The target is a BON domain protein from Symmachiella, possibly just one domain of it, and the binder is a 114-residue nanobody that meets it at a mostly helical site.

Target sequence: MPGLVREDRKRNRLNSRDAEIEESVLENLRATSISFGESIACQCQDGRLVLTGTLPSYYHKQLAQEIAGQVEGVRVVINQIQVDFAKSSRPR

Starting nanobody: QVQLVESGGGLVQAGGSLRLSCAASGSISSFIMTGWYRQAPGKQRELVAAIFRDGRTFYADSVKGRFTLSRDNAKNTVYLQMNSLKPEDTAVYYCNVLAGGGYWGQGTQVTVSS

Modelled complex:
Amino acid sequence: MPGLVREDRKRNRLNSRDAEIEESVLENLRATSISFGESIACQCQDGRLVLTGTLPSYYHKQLAQEIAGQVEGVRVVINQIQVDFAKSSRPR
Amino acid sequence: QVQLVESGGGLVQAGGSLRLSCAASGSISSFIMTGWYRQAPGKQRELVAAIFRDGRTFYADSVKGRFTLSRDNAKNTVYLQMNSLKPEDTAVYYCNVLAGGGYWGQGTQVTVSS
Repeated sequence: MPGLVREDRKRNRLNSRDAEIEESVLENLRATSISFGESIACQCQDGRLVLTGTLPSYYHKQLAQEIAGQVEGVRVVINQIQVDFAKSSRPR
Repeated sequence: QVQLVESGGGLVQAGGSLRLSCAASGSISSFIMTGWYRQAPGKQRELVAAIFRDGRTFYADSVKGRFTLSRDNAKNTVYLQMNSLKPEDTAVYYCNVLAGGGYWGQGTQVTVSS
């Protein structure tokens, strides 16, 4: 494995595991709705998953949280998604 | 790879009932989510009902109290009981699963006449 000094900012094992969780969450959200994939970002640190973005309803916000929480390795979901009812008229 | 087969669609008068079935080729108890979406002509595909691995359910506001989602793990089948059907429920209904990726059935038409 090539040694890069700048990788010292984050441990490779922790970054790899958190990145796998983030990828799995985003993959499952995209599979549920294209809007989730375009409107939601996530960041995971040591199993703490923060969801950000904007969705058209509280039901969409809750659904995103439930899907994310089912992904292996997620210990807690911190749901910071904003609800904007104007988005309810947008195409999927 | 998961294969899904929907059935139970058809034509029904307003106020009537239909039961949709979705048979899966894999163990549905292991899927992150199994659910039903619908798409009416010219409209976006929307989530109708979902059941998660842990058994919790989720329903769209437009169908709460009228639709019931259930799961039979022994038959690897998810059911959507649709009661008090309205013309606005007319759509193609798609079974969907999340199992490390998204899988979709080919859809079954539901038509509710007034």

The target's site comprises E27, N28, A31, T32, Y59, Q62, L63, E66, I67 and Q70 in helices, plus V71 in a loop. Numbering is sequential along each chain and follows no antibody scheme.

All structures and binding outcomes here are computed predictions, not experimental measurements. Each mutant is compared with the parent, the best design so far, and every replacement is in the binder.

## Mutant 1: R56D

R56, in the binder's CDR2, packs against the target's E66 and forms a salt bridge with it. The R56D mutant is predicted to bind worse, and the starting design remains the parent. No reliable pose emerges, but aspartate would put a negative charge beside a glutamate, probably turning attraction into repulsion.

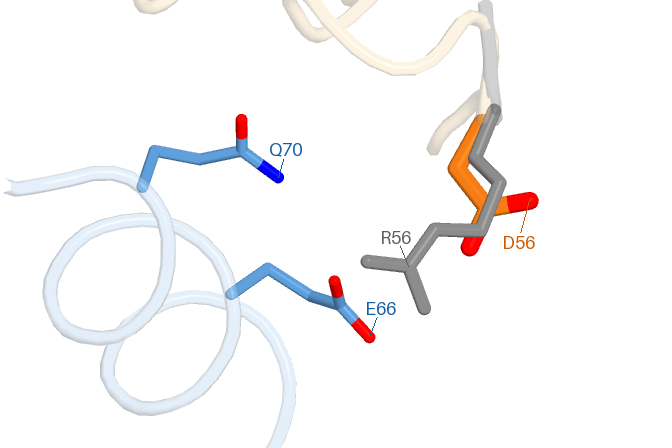
R56D overlaid on the parent's pose near target E66 and Q70, with the old side chain gray, the new one orange and target residues blue. The close-ups each come from a single predicted structure, whose polar contacts are dashed; the text counts only contacts that most of the models share.

## Mutant 2: F58W+G100N

F58 in CDR2 rests on the target's Y59, Q62 and L63, while G100 in CDR3 grazes target E27. The pair ranks worse and is dropped. Its placement is uncertain. Tryptophan may be too bulky, or the loop may need glycine's flexibility, and the two effects cannot be separated.

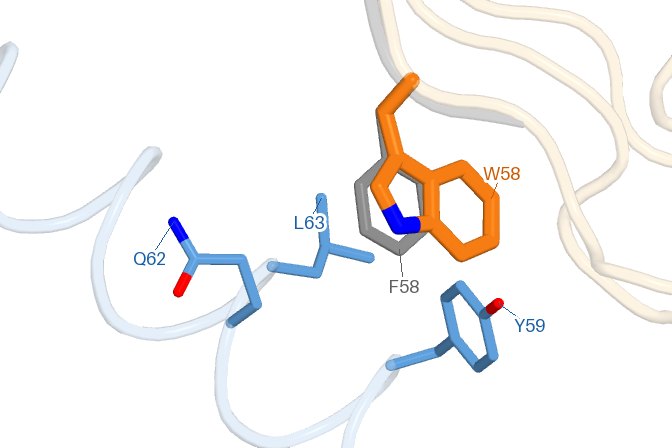
F58W overlaid on the parent's pose, with target Y59, Q62 and L63.

## Mutant 3: D54P+L98R

D54 in CDR2 hydrogen-bonds to the target's Q70, and L98 in CDR3 lies against target N28. Predicted affinity falls, so the parent stays. There is no dependable model of the contacts. Proline restricts the backbone and cannot hydrogen-bond through its side chain, while arginine adds charge at a packing position. Either could be responsible.

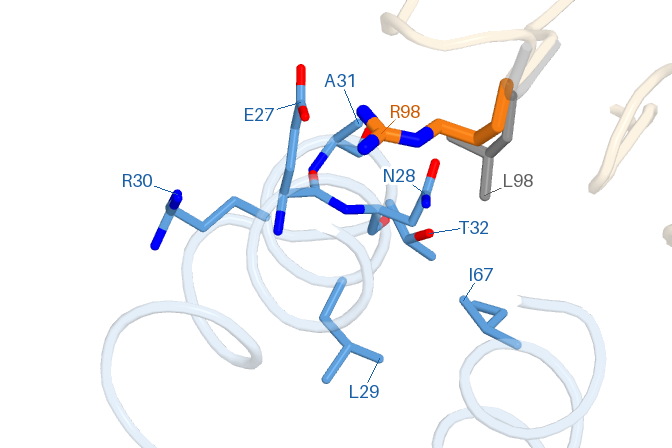
L98R overlaid on the parent's pose, near target N28, A31, T32 and I67.

## Mutant 4: I32V+D54E

This mutant shortens I32 in CDR1, which packs against the target's Q70, and lengthens D54, which hydrogen-bonds to the same glutamine. It underperforms in silico and is set aside. The pose is unresolved, though disturbing two contacts with Q70 at once may be more than this parent tolerates.

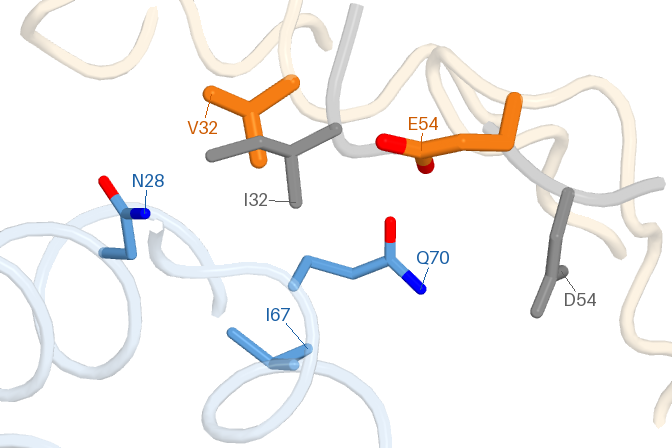
I32V+D54E, with target N28, I67 and Q70.

## Mutant 5: I32Y

Here I32 alone changes, putting an aromatic ring where isoleucine meets the target's Q70. The mutant ranks worse, again leaving the starting design in place. No trustworthy pose is found, but tyrosine is plausibly too large for a space that suits a compact aliphatic side chain.

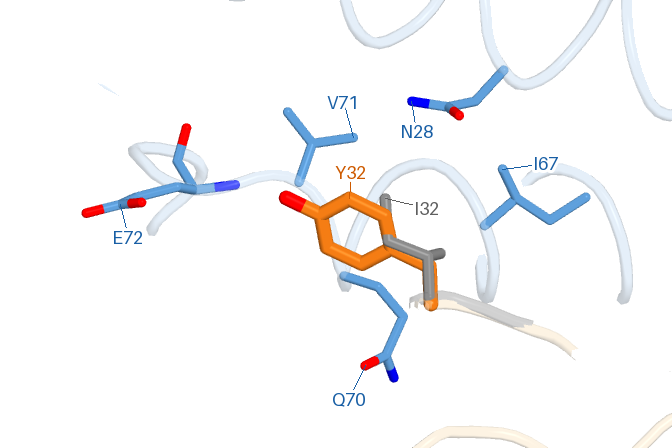
I32Y overlaid on the parent's pose, near target N28, I67, Q70 and V71.

## Mutant 6: A99R

A99 in CDR3 has no consistent contact with the target. With A99R, predicted affinity rises, and this mutant becomes the parent.

The arginine only brushes target N28. Elsewhere, binder I32 gains packing on target V71, and the backbone of D54 gains a hydrogen bond to target Q70. Binder Y37 loses its hydrogen bond to the backbone of target T32, and binder F52 leaves target L63. The benefit may come from a shift in how the nanobody sits, since the arginine's own contact explains little.

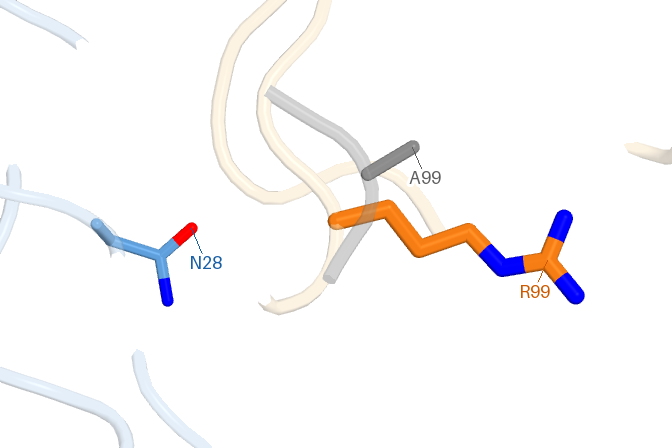
A99R, with target N28.

## Mutant 7: L98R

In the new parent, L98 packs against the target's N28, A31 and I67. Replaced on its own by arginine, it gives a mutant that is predicted to bind far worse and is discarded. The complex cannot be placed reliably. A long, charged side chain probably suits this partly nonpolar patch poorly, which could also account for mutant 3.

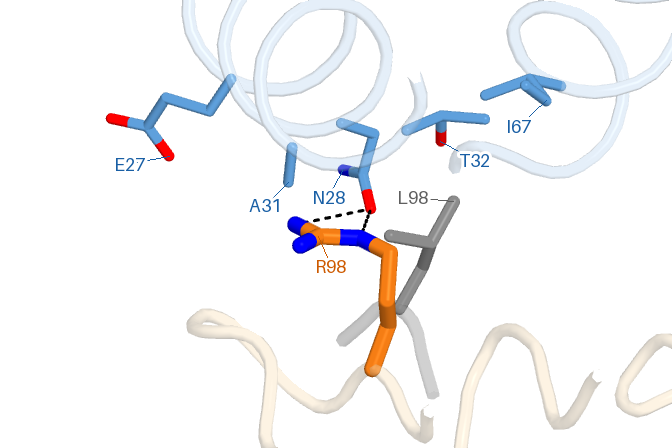
L98R, with target E27, N28, A31, T32 and I67.

## Mutant 8: F58L+G101K

F58 now packs only on the target's Y59, and G101 in CDR3 lightly touches target N28 and A31. This combination ranks far better, and both replacements are carried forward.

L58 contacts target Y59, Q62 and L63, while K101 just reaches target A31. Binder I32 gains target I67, F52 regains target L63, and the backbone of R53 hydrogen-bonds to target Q70. A smaller residue at 58 may let CDR2 settle against the helix, but the lysine could contribute too.

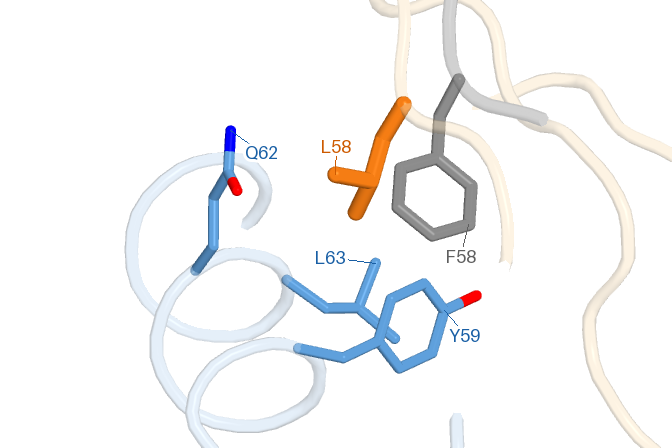
F58L, with target Y59, Q62 and L63.

## Mutant 9: I32T+L58I

I32 sits against the target's N28, I67, Q70 and V71, and L58 against target Y59, Q62 and L63. Predicted affinity falls sharply with these two replacements, and neither is kept. No convincing pose remains. Threonine brings a hydroxyl into a largely nonpolar contact, and isoleucine branches closer to the backbone than leucine, so either might spoil the fit.

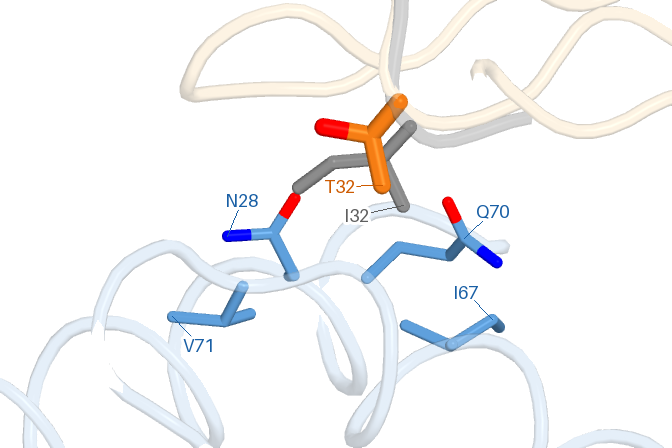
I32T, with target N28, I67, Q70 and V71.

## Mutant 10: T34V+L58A

T34 in CDR1 makes no lasting target contact, whereas L58 touches target Y59, Q62 and L63. The mutant outperforms the parent in silico and takes its place.

V34 also lacks a stable contact, and A58 retains only target Y59. Binder A60 now packs on that tyrosine too, and Y37 recovers its hydrogen bond to the backbone of target T32. F52 loses target L63, and the backbones of R53 and D54 lose their bonds to target Q70. This exchange does not clearly explain the gain, and neither replacement can be credited alone. It does suggest that position 58 needs little bulk.

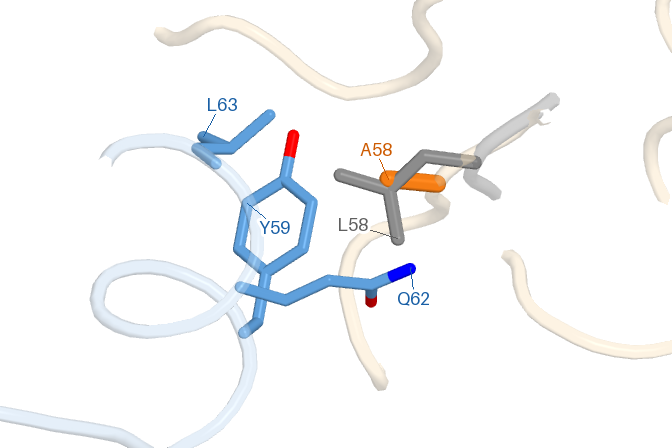
L58A, with target Y59, Q62 and L63.

## Mutant 11: Y59H

The binder's own Y59, in CDR2, only skims the target residue that happens to share its name, Y59. Y59H ranks about the same, so the parent is retained. Histidine makes similarly faint contact, suggesting that this side chain adds little to the interface.

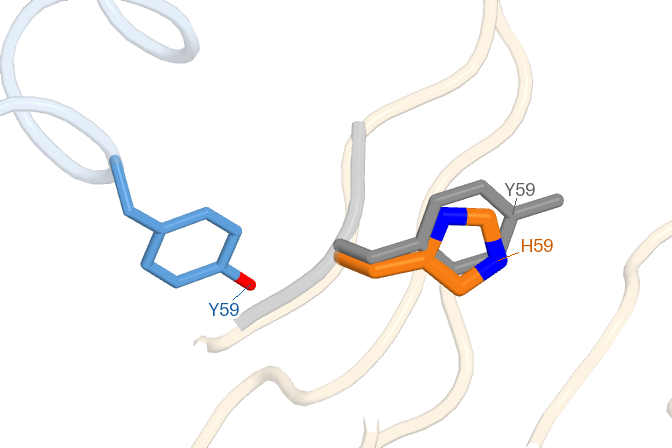
Binder Y59H, with the target's Y59.

## Mutant 12: L98I+G100V

L98 packs on the target's N28 and I67, and the backbone of G100 hydrogen-bonds to that same N28. The mutant is predicted to bind much worse and goes no further. Its pose is unreliable. Both new residues branch near the backbone, which may distort CDR3 or its packing, though the blame cannot be divided.

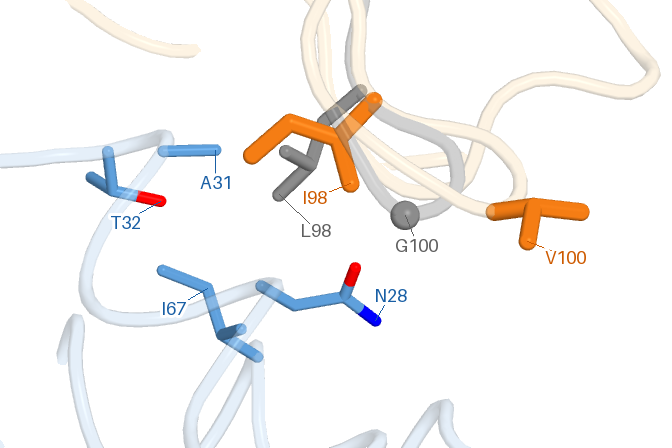
L98I+G100V, with target N28, A31, T32 and I67.

## Mutant 13: F52D+R56Y

F52 in CDR2 lies against the target's E66 and Q70, and R56 still makes its salt bridge with E66. The pair underperforms badly in silico, leaving the parent unchanged. No pose is well supported. The likely problem is that, together, the replacements remove a packing ring and a positive charge while adding a negative charge near E66.

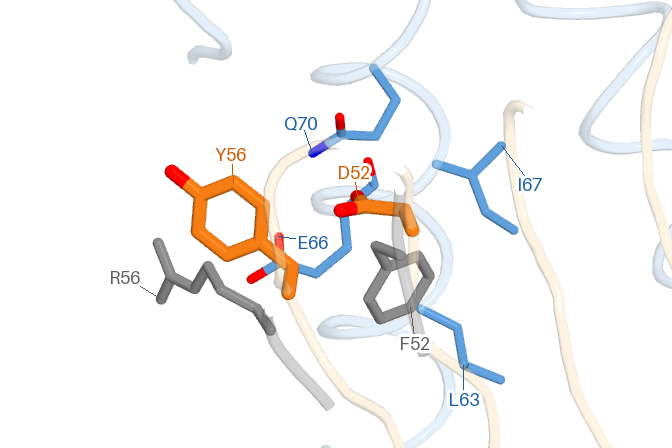
F52D+R56Y overlaid on the parent's pose, with target L63, E66, I67 and Q70.

## Mutant 14: I32V

I32, which packs on the target's N28, I67 and Q70, is shortened by one carbon. Predicted affinity is essentially unchanged, and the parent keeps isoleucine. Valine loses N28 but holds I67 and Q70, apparently preserving enough nonpolar contact. This casts suspicion on D54E in mutant 4, although that had a different parent.

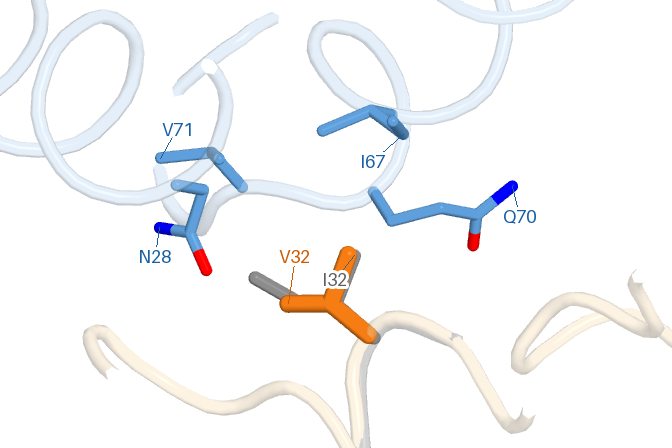
I32V, with target N28, I67, Q70 and V71.

## Mutant 15: R53Y+D54S

Both CDR2 residues pack against the target's Q70 and hydrogen-bond to it, R53 to its backbone. D54 also lies close to the like charge of target E66. The mutant ranks level with the parent and is not adopted. Y53 and S54 only graze Q70, so relief of the repulsion may offset the lost bonds, or those bonds may be worth little.

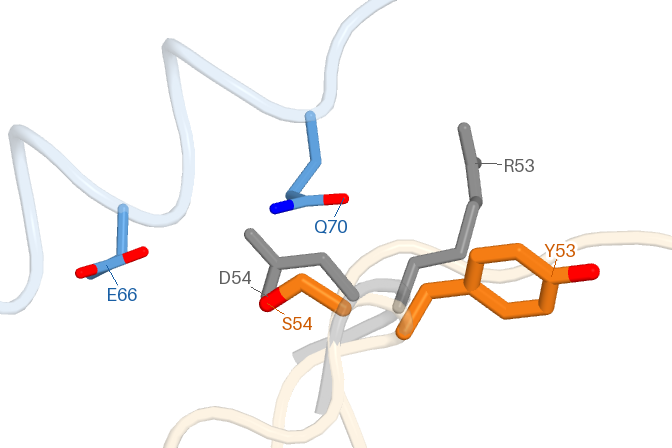
R53Y+D54S, with target E66 and Q70.

## Mutant 16: I32T+L98H

I32 and L98 both pack on the target's N28 and I67, with I32 also reaching Q70. This mutant ranks far worse, and the parent stands. No credible pose is obtained. Making both residues more polar probably weakens the hydrophobic contact around I67, though their shares are unknown.

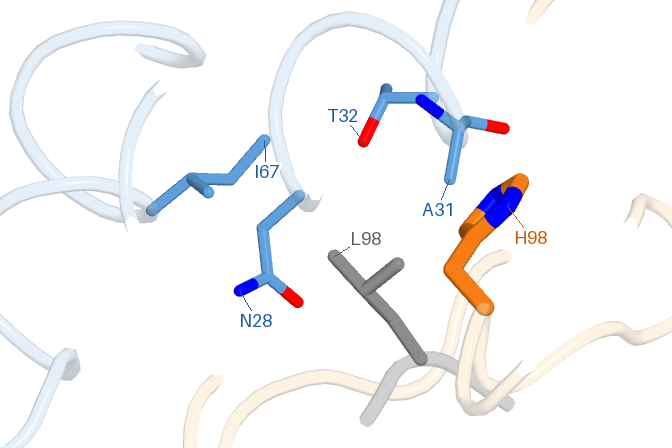
L98H overlaid on the parent's pose, with target N28, A31, T32 and I67.

## What the predictions favor

The best design is mutant 10, carrying T34V+F58A+A99R+G101K relative to the start. It ranks far better than the starting nanobody, and its interface is modelled with confidence.

Final sequence: QVQLVESGGGLVQAGGSLRLSCAASGSISSFIMVGWYRQAPGKQRELVAAIFRDGRTAYADSVKGRFTLSRDNAKNTVYLQMNSLKPEDTAVYYCNVLRGKGYWGQGTQVTVSS

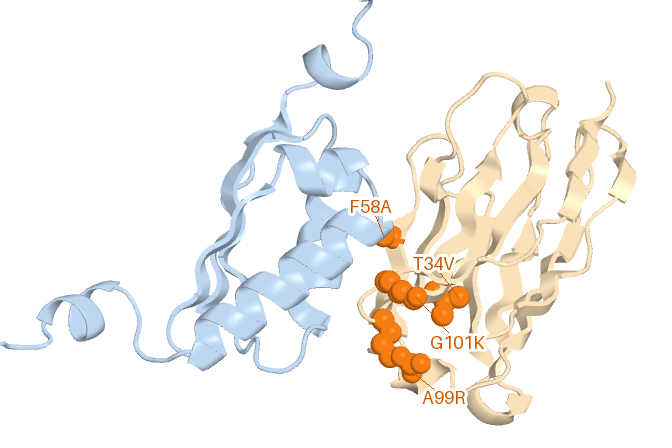
The final complex, with the target pale blue, the binder pale orange and side chains that differ from the start as orange spheres.

The predictions favor nonpolar side chains around the target's I67, supplied by binder I32, M33 and L98. Position 32 accepts isoleucine or valine, while tyrosine and both threonine-containing pairs fare poorly. Every mutant that replaces L98 ranks worse. So do both that replace G100, whose backbone bonds to target N28, although neither isolates that change.

At the target's E66, the models favor the positive charge of binder R56, with the F52 ring packing on E66 and Q70. An acidic residue at 56 is best avoided, and probably at 52 too. The polar contacts of binder 53 and 54 with Q70 appear more negotiable, and binder 59 tolerates histidine.

Near the target's Y59, the improved designs carry leucine or alanine at binder 58, while tryptophan and isoleucine appear only in losing pairs. R99 is favored despite its slight contact, and V34 and K101 are supported only alongside changes at 58. Overall, the predictions favor compact hydrophobic packing at I67, a positive partner for E66 and a modest side chain facing Y59.